Wanted at this site is described below.

# Designing a minibinder for an acidic helix on a HicB-like antitoxin

How do you grip a surface that is both greasy and strongly charged? The target, a HicB-like antitoxin domain-containing protein from the Terrabacteria group, presents a helix in which acidic side chains run alongside a phenylalanine and small alanines. Next to it lie a loop and a strand with exposed backbone. A binder has to cover the nonpolar parts without leaving charged or polar groups stranded away from water.

Target sequence: MRYTVVIEKGETSYGAYVPDLPGCIAVGETLEEVKTLIAEAIEFHLEAILEDGLPIPQPTSIAHEVEVLN

Starting minibinder, 91 residues: QNVRIIDGNQPPLYIGSYIFFAMRAALAGSPQKLIFVSDDATVEVEIEKENGGLKVKMEYEIKRDTESARRLVETVEKTLRRGERFFRRKQ

The two are predicted to dock like this:
Amino acid sequence: MRYTVVIEKGETSYGAYVPDLPGCIAVGETLEEVKTLIAEAIEFHLEAILEDGLPIPQPTSIAHEVEVLN
Amino acid sequence: QNVRIIDGNQPPLYIGSYIFFAMRAALAGSPQKLIFVSDDATVEVEIEKENGGLKVKMEYEIKRDTESARRLVETVEKTLRRGERFFRRKQ
């Protein structure tokens, strides 16, 4: 099972969120750090959902890139 | 110590996210204090690293004994126990 993650690059940090898991976010100083942190955040989030007896949200989001002329 | 005041009326999973990140920051050596505030209760959580694991303290004040107040306290307590278990497995 794979969830789509969106990573936002800032000046000094990276943010990440999961479109199919509202509230599941991470912030890291490097790309590799934020990738590690969001993976752990997803795992934690899913365990909480399961322990609360809720259905696991299905990973239905996909990423699409559109080139714009400059 | 990093102190954050958080709206306690948020859904449980959002409360969980604040606690998750506080635990990660504490494991990285940055002690955390979270204060969840609602109309009927305040829940204070302190998280720090101790002997390679987490040391967690929870205190609360119930202003009005309502379902909302009890739910907030229960959500935070349950989430703290989940986080302690979660990060213990990651070691």

All structures and binding outcomes here are computational predictions, and none comes from an assay.

The starting binder uses two helices. On helix 1, L13, Y14, S17, F20, F21 and R24 reach across the target's loop, strand and helix. On helix 2, K78, R82, R85, R89 and K90 face the target's acidic residues, while F86 lies against target F44. Each mutant is compared with the reference, meaning the best design so far, and every substitution is in the binder.

## The edges of the interface

In the K78H mutant, the predicted interaction with the target is weakened. K78, on helix 2, forms a salt bridge with target D52, whereas the mutant cannot be placed reliably on the target. Histidine is shorter than lysine and mostly uncharged at neutral pH, so it is probably a poor partner for that aspartate. K78 stays.

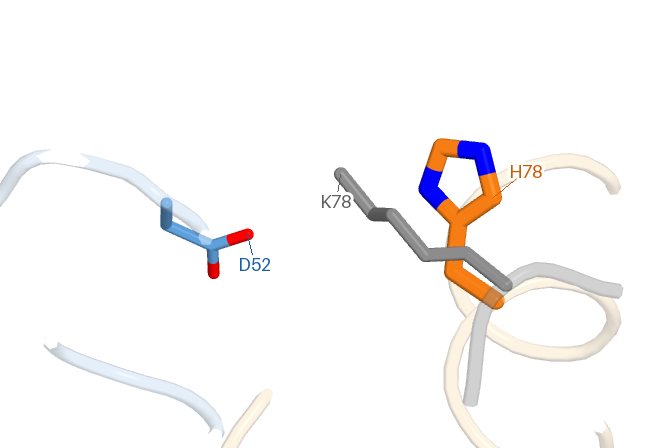
K78H beside target D52, with the old side chain in gray, the new one in orange and the target in blue. Throughout, dashed lines are the polar contacts of just the one model drawn; the text goes by what most predictions agree on, which may be fewer bonds.

Consider L13P, which is predicted to improve binding. On helix 1, L13 rests against target H45 and I49. Proline only grazes target P22, G23 and H45, although binder R82 gains a contact with target F44. The local contacts do not readily explain the gain. Proline often suits the first turn of a helix, so it may help by shaping the backbone. L13P becomes the reference.

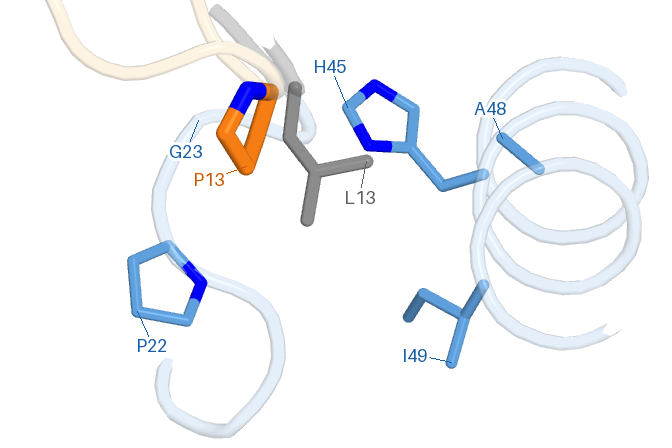
L13P with target P22, G23, H45, A48 and I49.

## Helix 2 and the acidic stripe

With R85N installed, the binder is expected to bind about as well as the reference. R85 forms a salt bridge with target E51, while asparagine makes no lasting contact. Binder R81 now pairs with that glutamate, which may explain why the loss is tolerated. The substitution is not carried forward.

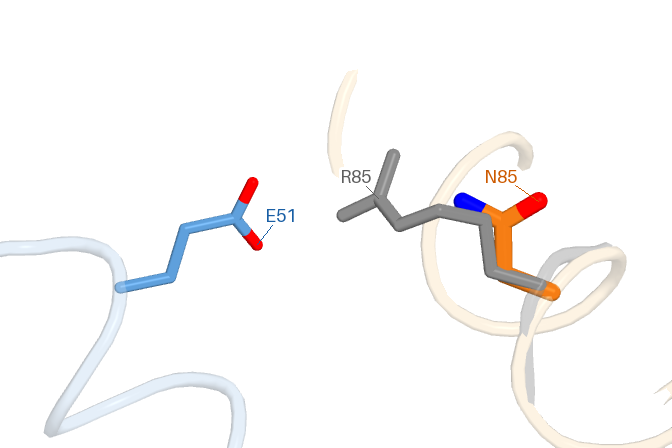
R85N with target E51.

The flag on R82I+G83K is a large predicted loss of affinity. R82 lies against target F44, A48 and E51 and forms salt bridges with E51 and D52, while binder G83 just brushes target F44. The mutant has no dependable bound arrangement. Isoleucine removes a charge, and lysine may crowd the space above glycine, but their effects cannot be separated. Neither is kept.

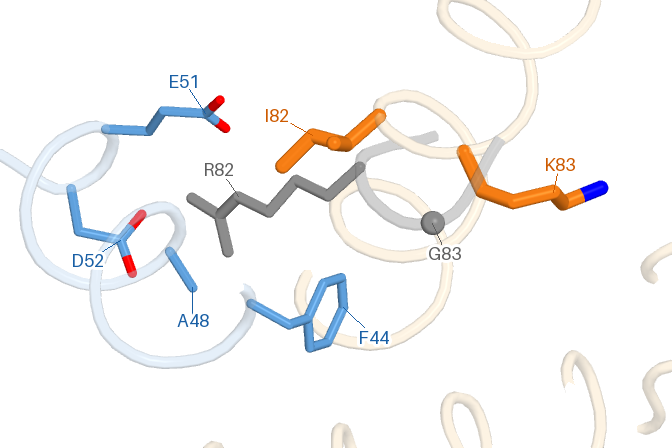
R82I+G83K laid onto the reference's pose, with target F44, A48, E51 and D52.

In the F86R mutant, the modelled interaction is greatly weakened. The F86 ring sits among target E40, E43, F44 and E47. Arginine still touches F44 and forms salt bridges with E43 and E47. Elsewhere, binder R82 gains contact with target E47 but loses its bridge to D52, and binder R89 loses its bridge to E47. Despite its acidic surroundings, this spot seems to prefer a ring that covers the glutamates' carbon stems. F86 stays.

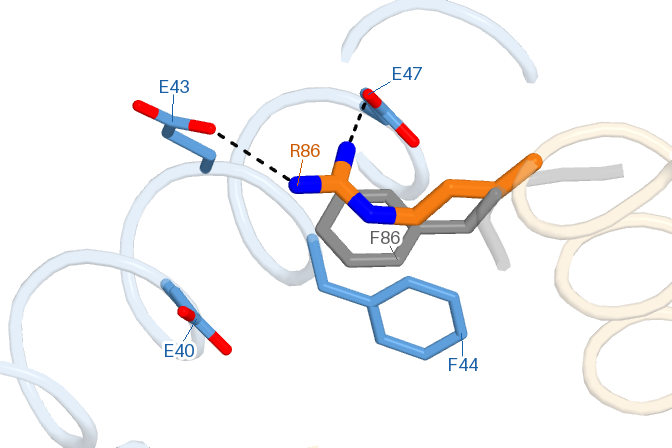
F86R among target E40, E43, F44 and E47.

## The target's loop and the patch around F44

Consider S17D, which is predicted to make binding far worse. On helix 1, S17 hydrogen-bonds to the backbone of target G23 and to target H45. The mutant gives no trustworthy complex to inspect. Aspartate is larger and cannot donate a hydrogen bond as serine does, and it probably forces a negative charge into a partly buried spot. The serine is retained.

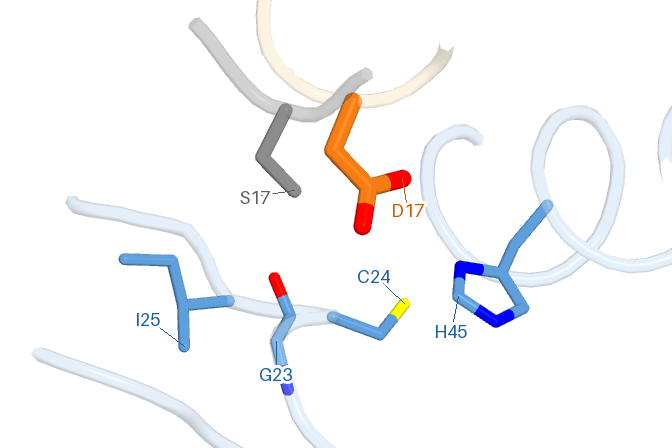
S17D with target G23, C24, I25 and H45.

With F86L installed, the design is expected to be a far inferior binder. Leucine keeps the position hydrophobic, yet the binder no longer settles into a clear position on the target. Greasiness alone appears insufficient: a smaller, branched side chain may not span the surface from target E40 to E47 as the flat ring does. The reference is unchanged.

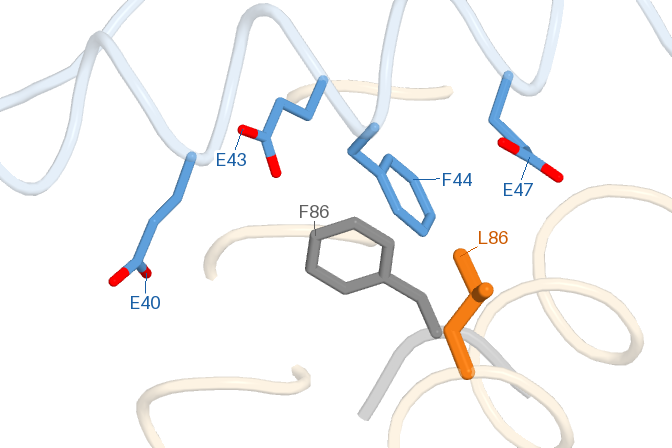
F86L with target E40, E43, F44 and E47.

Y14F is flagged as making little difference to predicted affinity. On helix 1, both tyrosine and phenylalanine rest against P22 and G23 of the target's loop. This suggests that the ring supplies the contact and the hydroxyl adds little. The reference keeps Y14.

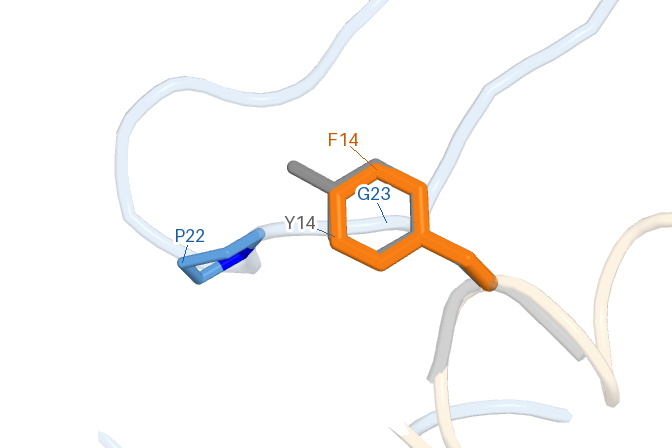
Y14F beside target P22 and G23.

## The C-terminal end of helix 2

In the F86D mutant, the computed interaction is much weaker, and its geometry is uncertain. Aspartate removes the ring that meets target F44 and would put a negative charge among target E40, E43 and E47. Lost packing and charge repulsion probably both contribute, and the substitution is dropped.

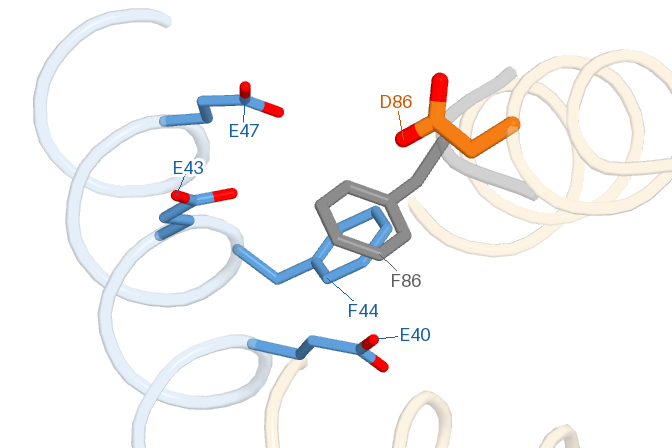
F86D with target E40, E43, F44 and E47.

Consider R85V+R89K, which worsens predicted binding. Valine gives up the salt bridge from R85 to target E51, while lysine preserves the one from position 89 to target E47. Unlike in R85N, binder R81 is not seen to step in. That could matter, as could valine's low helix propensity or lysine's shorter reach, but neither substitution is tested alone. Both arginines stay.

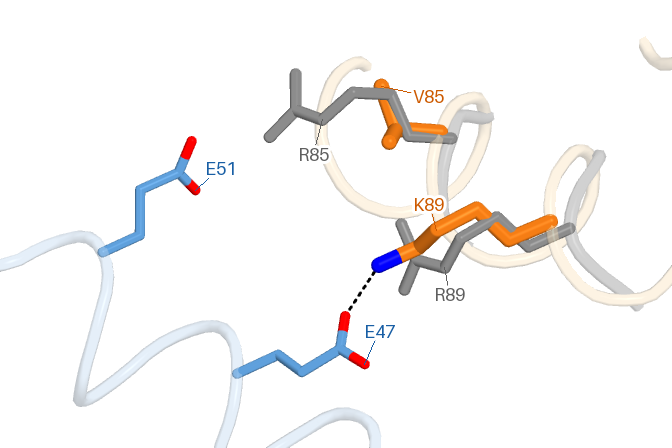
R85V+R89K with target E47 and E51.

With F86L+K90R installed, the binder is predicted to be far inferior. In the reference, F86 covers the patch around target F44 and K90 pairs with target E43. The mutant's contacts cannot be assigned with confidence. Since F86L alone produces a large loss, it is the likely cause, and arginine at position 90 does not rescue it. The pair is discarded.

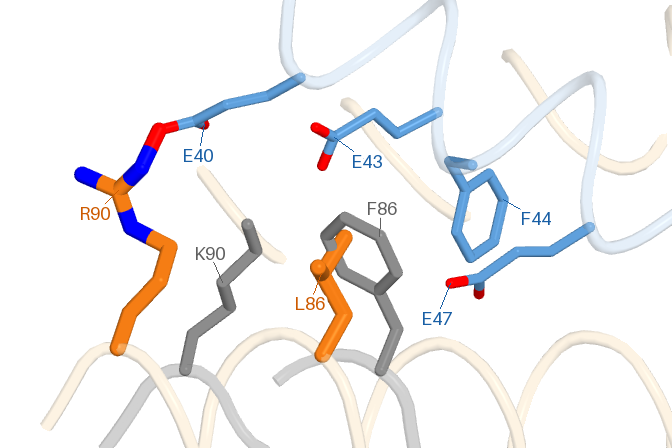
F86L+K90R with target E40, E43, F44 and E47.

The flag on F86K is a large drop in computed affinity. Like arginine, lysine touches target F44 and bridges to E43 and E47, giving up the ring's contact with E40. Meanwhile, binder R89 and K90 lose their own bridges to target E47 and E43. The new charge seems merely to take over its neighbors' partners, so F86 remains.

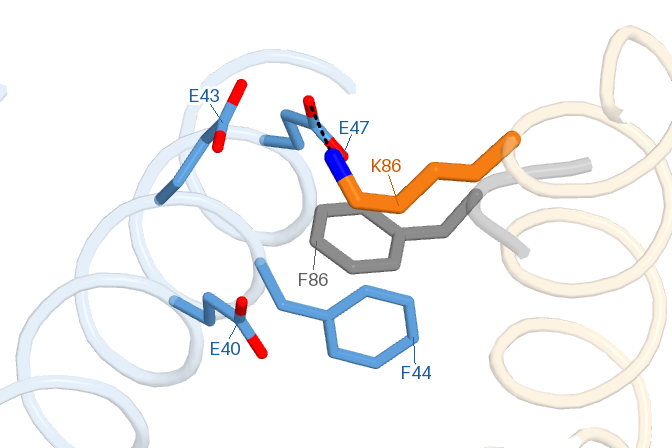
F86K among target E40, E43, F44 and E47.

In the F86Y mutant, the predicted interaction is preserved. Tyrosine lies against target E43 and F44 and hydrogen-bonds to E43, though it lacks phenylalanine's contacts with E40 and E47. Keeping an aromatic ring appears to matter, and the hydrogen bond may offset the lost packing. With no clear gain, it is not adopted.

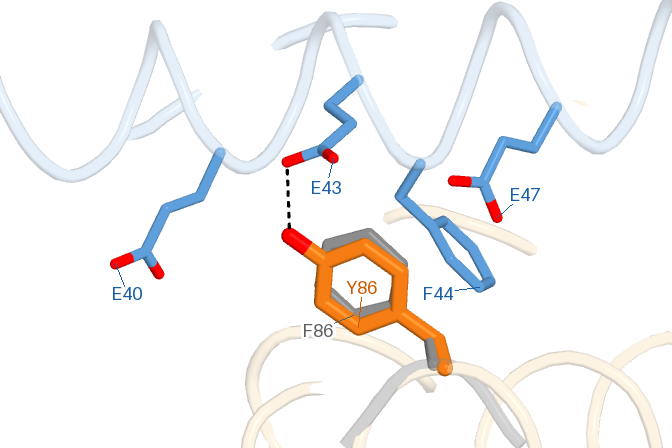
F86Y with target E40, E43, F44 and E47.

## Where both helices meet the target

Consider P13H+R85N, which is expected to worsen binding. Where proline only skims the target, histidine contacts target P22 and H45 and hydrogen-bonds to the P22 backbone. Binder N85 again lacks the bridge to target E51. R85N alone is about neutral, so suspicion falls on P13H, whose added contacts may not repay the loss of proline's backbone constraint. Neither is carried forward.

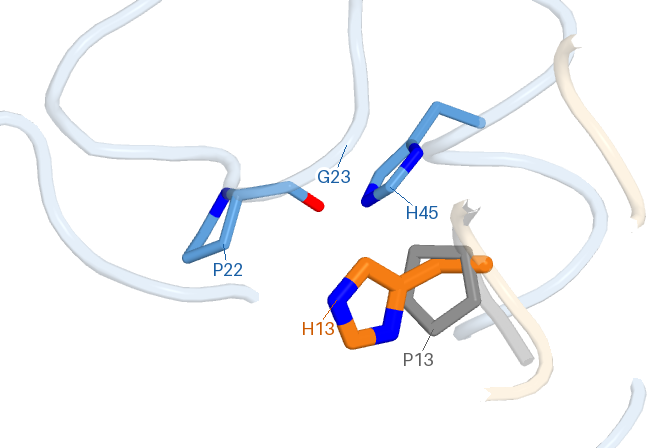
P13H with target P22, G23 and H45.

With F21W+F86R installed, the design is modelled as an inferior binder. Like F21 on helix 1, tryptophan contacts target I25, A26 and L37, and it adds a hydrogen bond to the I25 backbone. R86 again touches target F44 and bridges to E43 and E47, while binder R82, R89 and K90 lose their bridges to target D52, E47 and E43, respectively. The loss is milder than for F86R alone, hinting that W21 compensates in part, but F21W is never tested by itself. The pair is dropped.

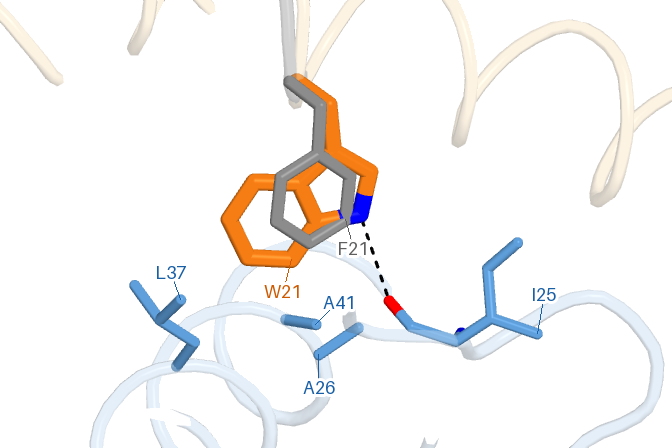
F21W with target I25, A26, L37 and A41.

F20L is flagged for a predicted gain in affinity. On helix 1, F20 lies against target E40, A41 and F44, and leucine keeps the contacts with A41 and F44. Around it, binder P13 settles against target G23, S17 against target I25, and F87 against target E40, while binder F21 loses touch with target I25 and A26. The smaller side chain may let both helices seat more comfortably. The reference is now L13P+F20L.

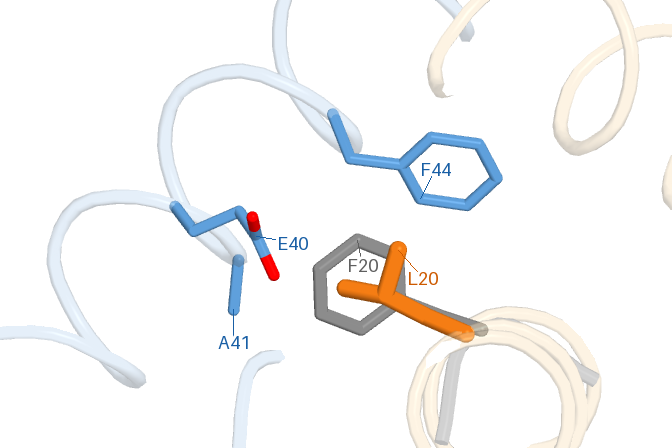
F20L with target E40, A41 and F44.

In the P13T+F86A mutant, the modelled interaction is greatly weakened, and no reliable complex emerges. In the reference, P13 meets target G23 and F86 covers target E40, E43, F44 and E47. Cutting that ring back to a methyl group fits the earlier losses at position 86, but removing the proline could also contribute. Both substitutions are discarded.

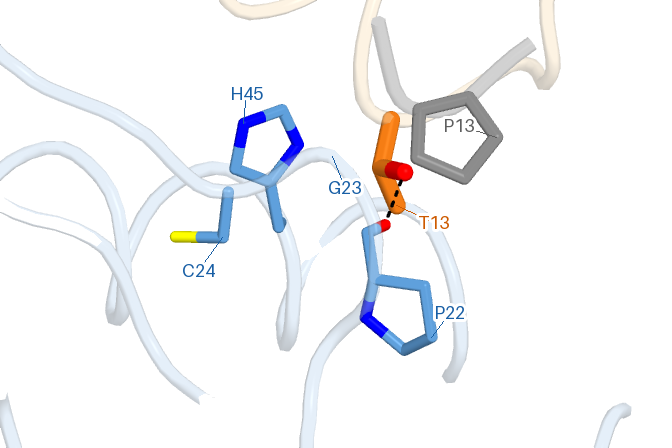
P13T with target P22, G23, C24 and H45.

Consider F86Y on this newer reference, where it worsens predicted binding. Tyrosine again contacts target E43 and F44 and hydrogen-bonds to E43. Binder P13 gains packing and a backbone hydrogen bond with target H45, and binder F21 regains target I25. However, binder S17 loses its packing against I25 and binder F87 leaves target E40, both contacts that arrived with F20L. Tyrosine may disturb that newer fit, which would explain why a once-neutral substitution now has a cost. F86 stays.

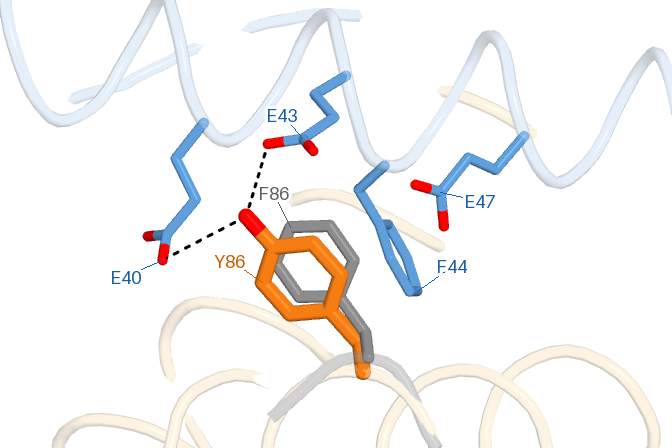
F86Y among target E40, E43, F44 and E47.

With G16M+S38T installed, the design is predicted to be a superior binder. On helix 1, G16 hardly reaches target F44, whereas methionine lies against F44, H45 and A48. Binder position 38 is in a loop and makes no persistent target contact as either serine or threonine. Filling a gap with a flexible, helix-friendly side chain is a plausible explanation, although neither substitution is tested separately. Both are carried forward.

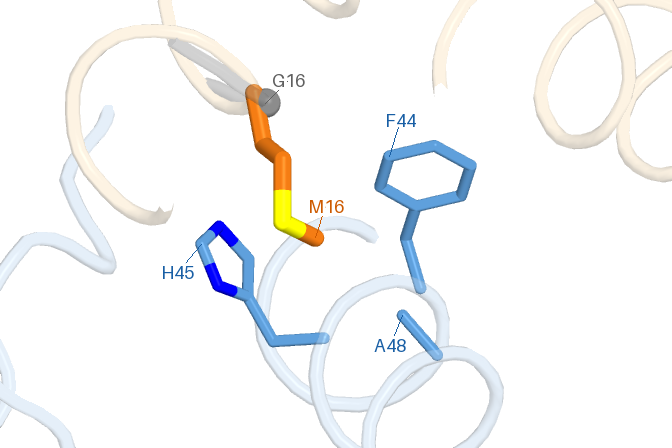
G16M with target F44, H45 and A48.

## What this target wants from a binder

The best design overall is L13P+G16M+F20L+S38T. It is predicted to bind far better than the starting design, and its interface is modelled with confidence.

Final sequence: QNVRIIDGNQPPPYIMSYILFAMRAALAGSPQKLIFVTDDATVEVEIEKENGGLKVKMEYEIKRDTESARRLVETVEKTLRRGERFFRRKQ

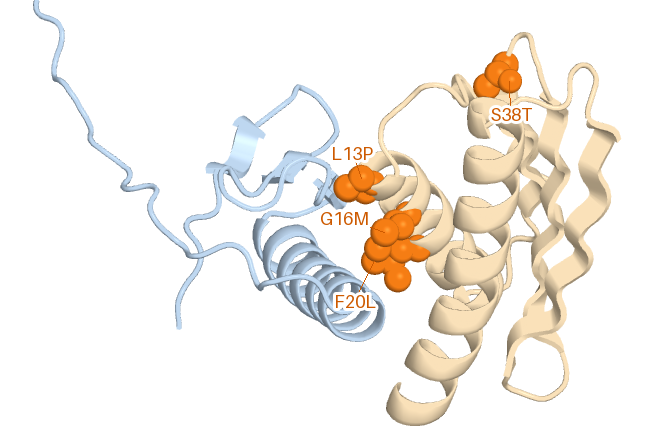
The final complex, with the target in pale blue, the binder in pale orange and the side chains that differ from the start as orange spheres.

The predictions favor a closely fitted nonpolar cluster around target F44. Binder position 86 does best as phenylalanine: leucine and charged residues bring large losses, and tyrosine is tolerated only before F20L. Position 20 prefers leucine to phenylalanine, and methionine at 16, introduced together with S38T, extends the cluster toward target H45 and A48.

At the target's loop, the predictions favor proline at binder position 13 and the small, neutral S17, which in the final design hydrogen-bonds to target H45 and the backbone of G23 and I25. Either tyrosine or phenylalanine serves at position 14.

Along the acidic stripe, they favor long, positive side chains. Binder R24 pairs with target E40, K78 with D52, R82 with E51 and D52, R85 with E51, R89 with E47, and K90 with E43. Of these, R85 looks replaceable when binder R81 takes over.

The changes to avoid, on these predictions, are aspartate at 17, histidine at 78, the R82I+G83K pair and any loss of the ring at 86. Even on so acidic a target, an added positive charge can be costly when it displaces good packing and competes for partners that are already taken.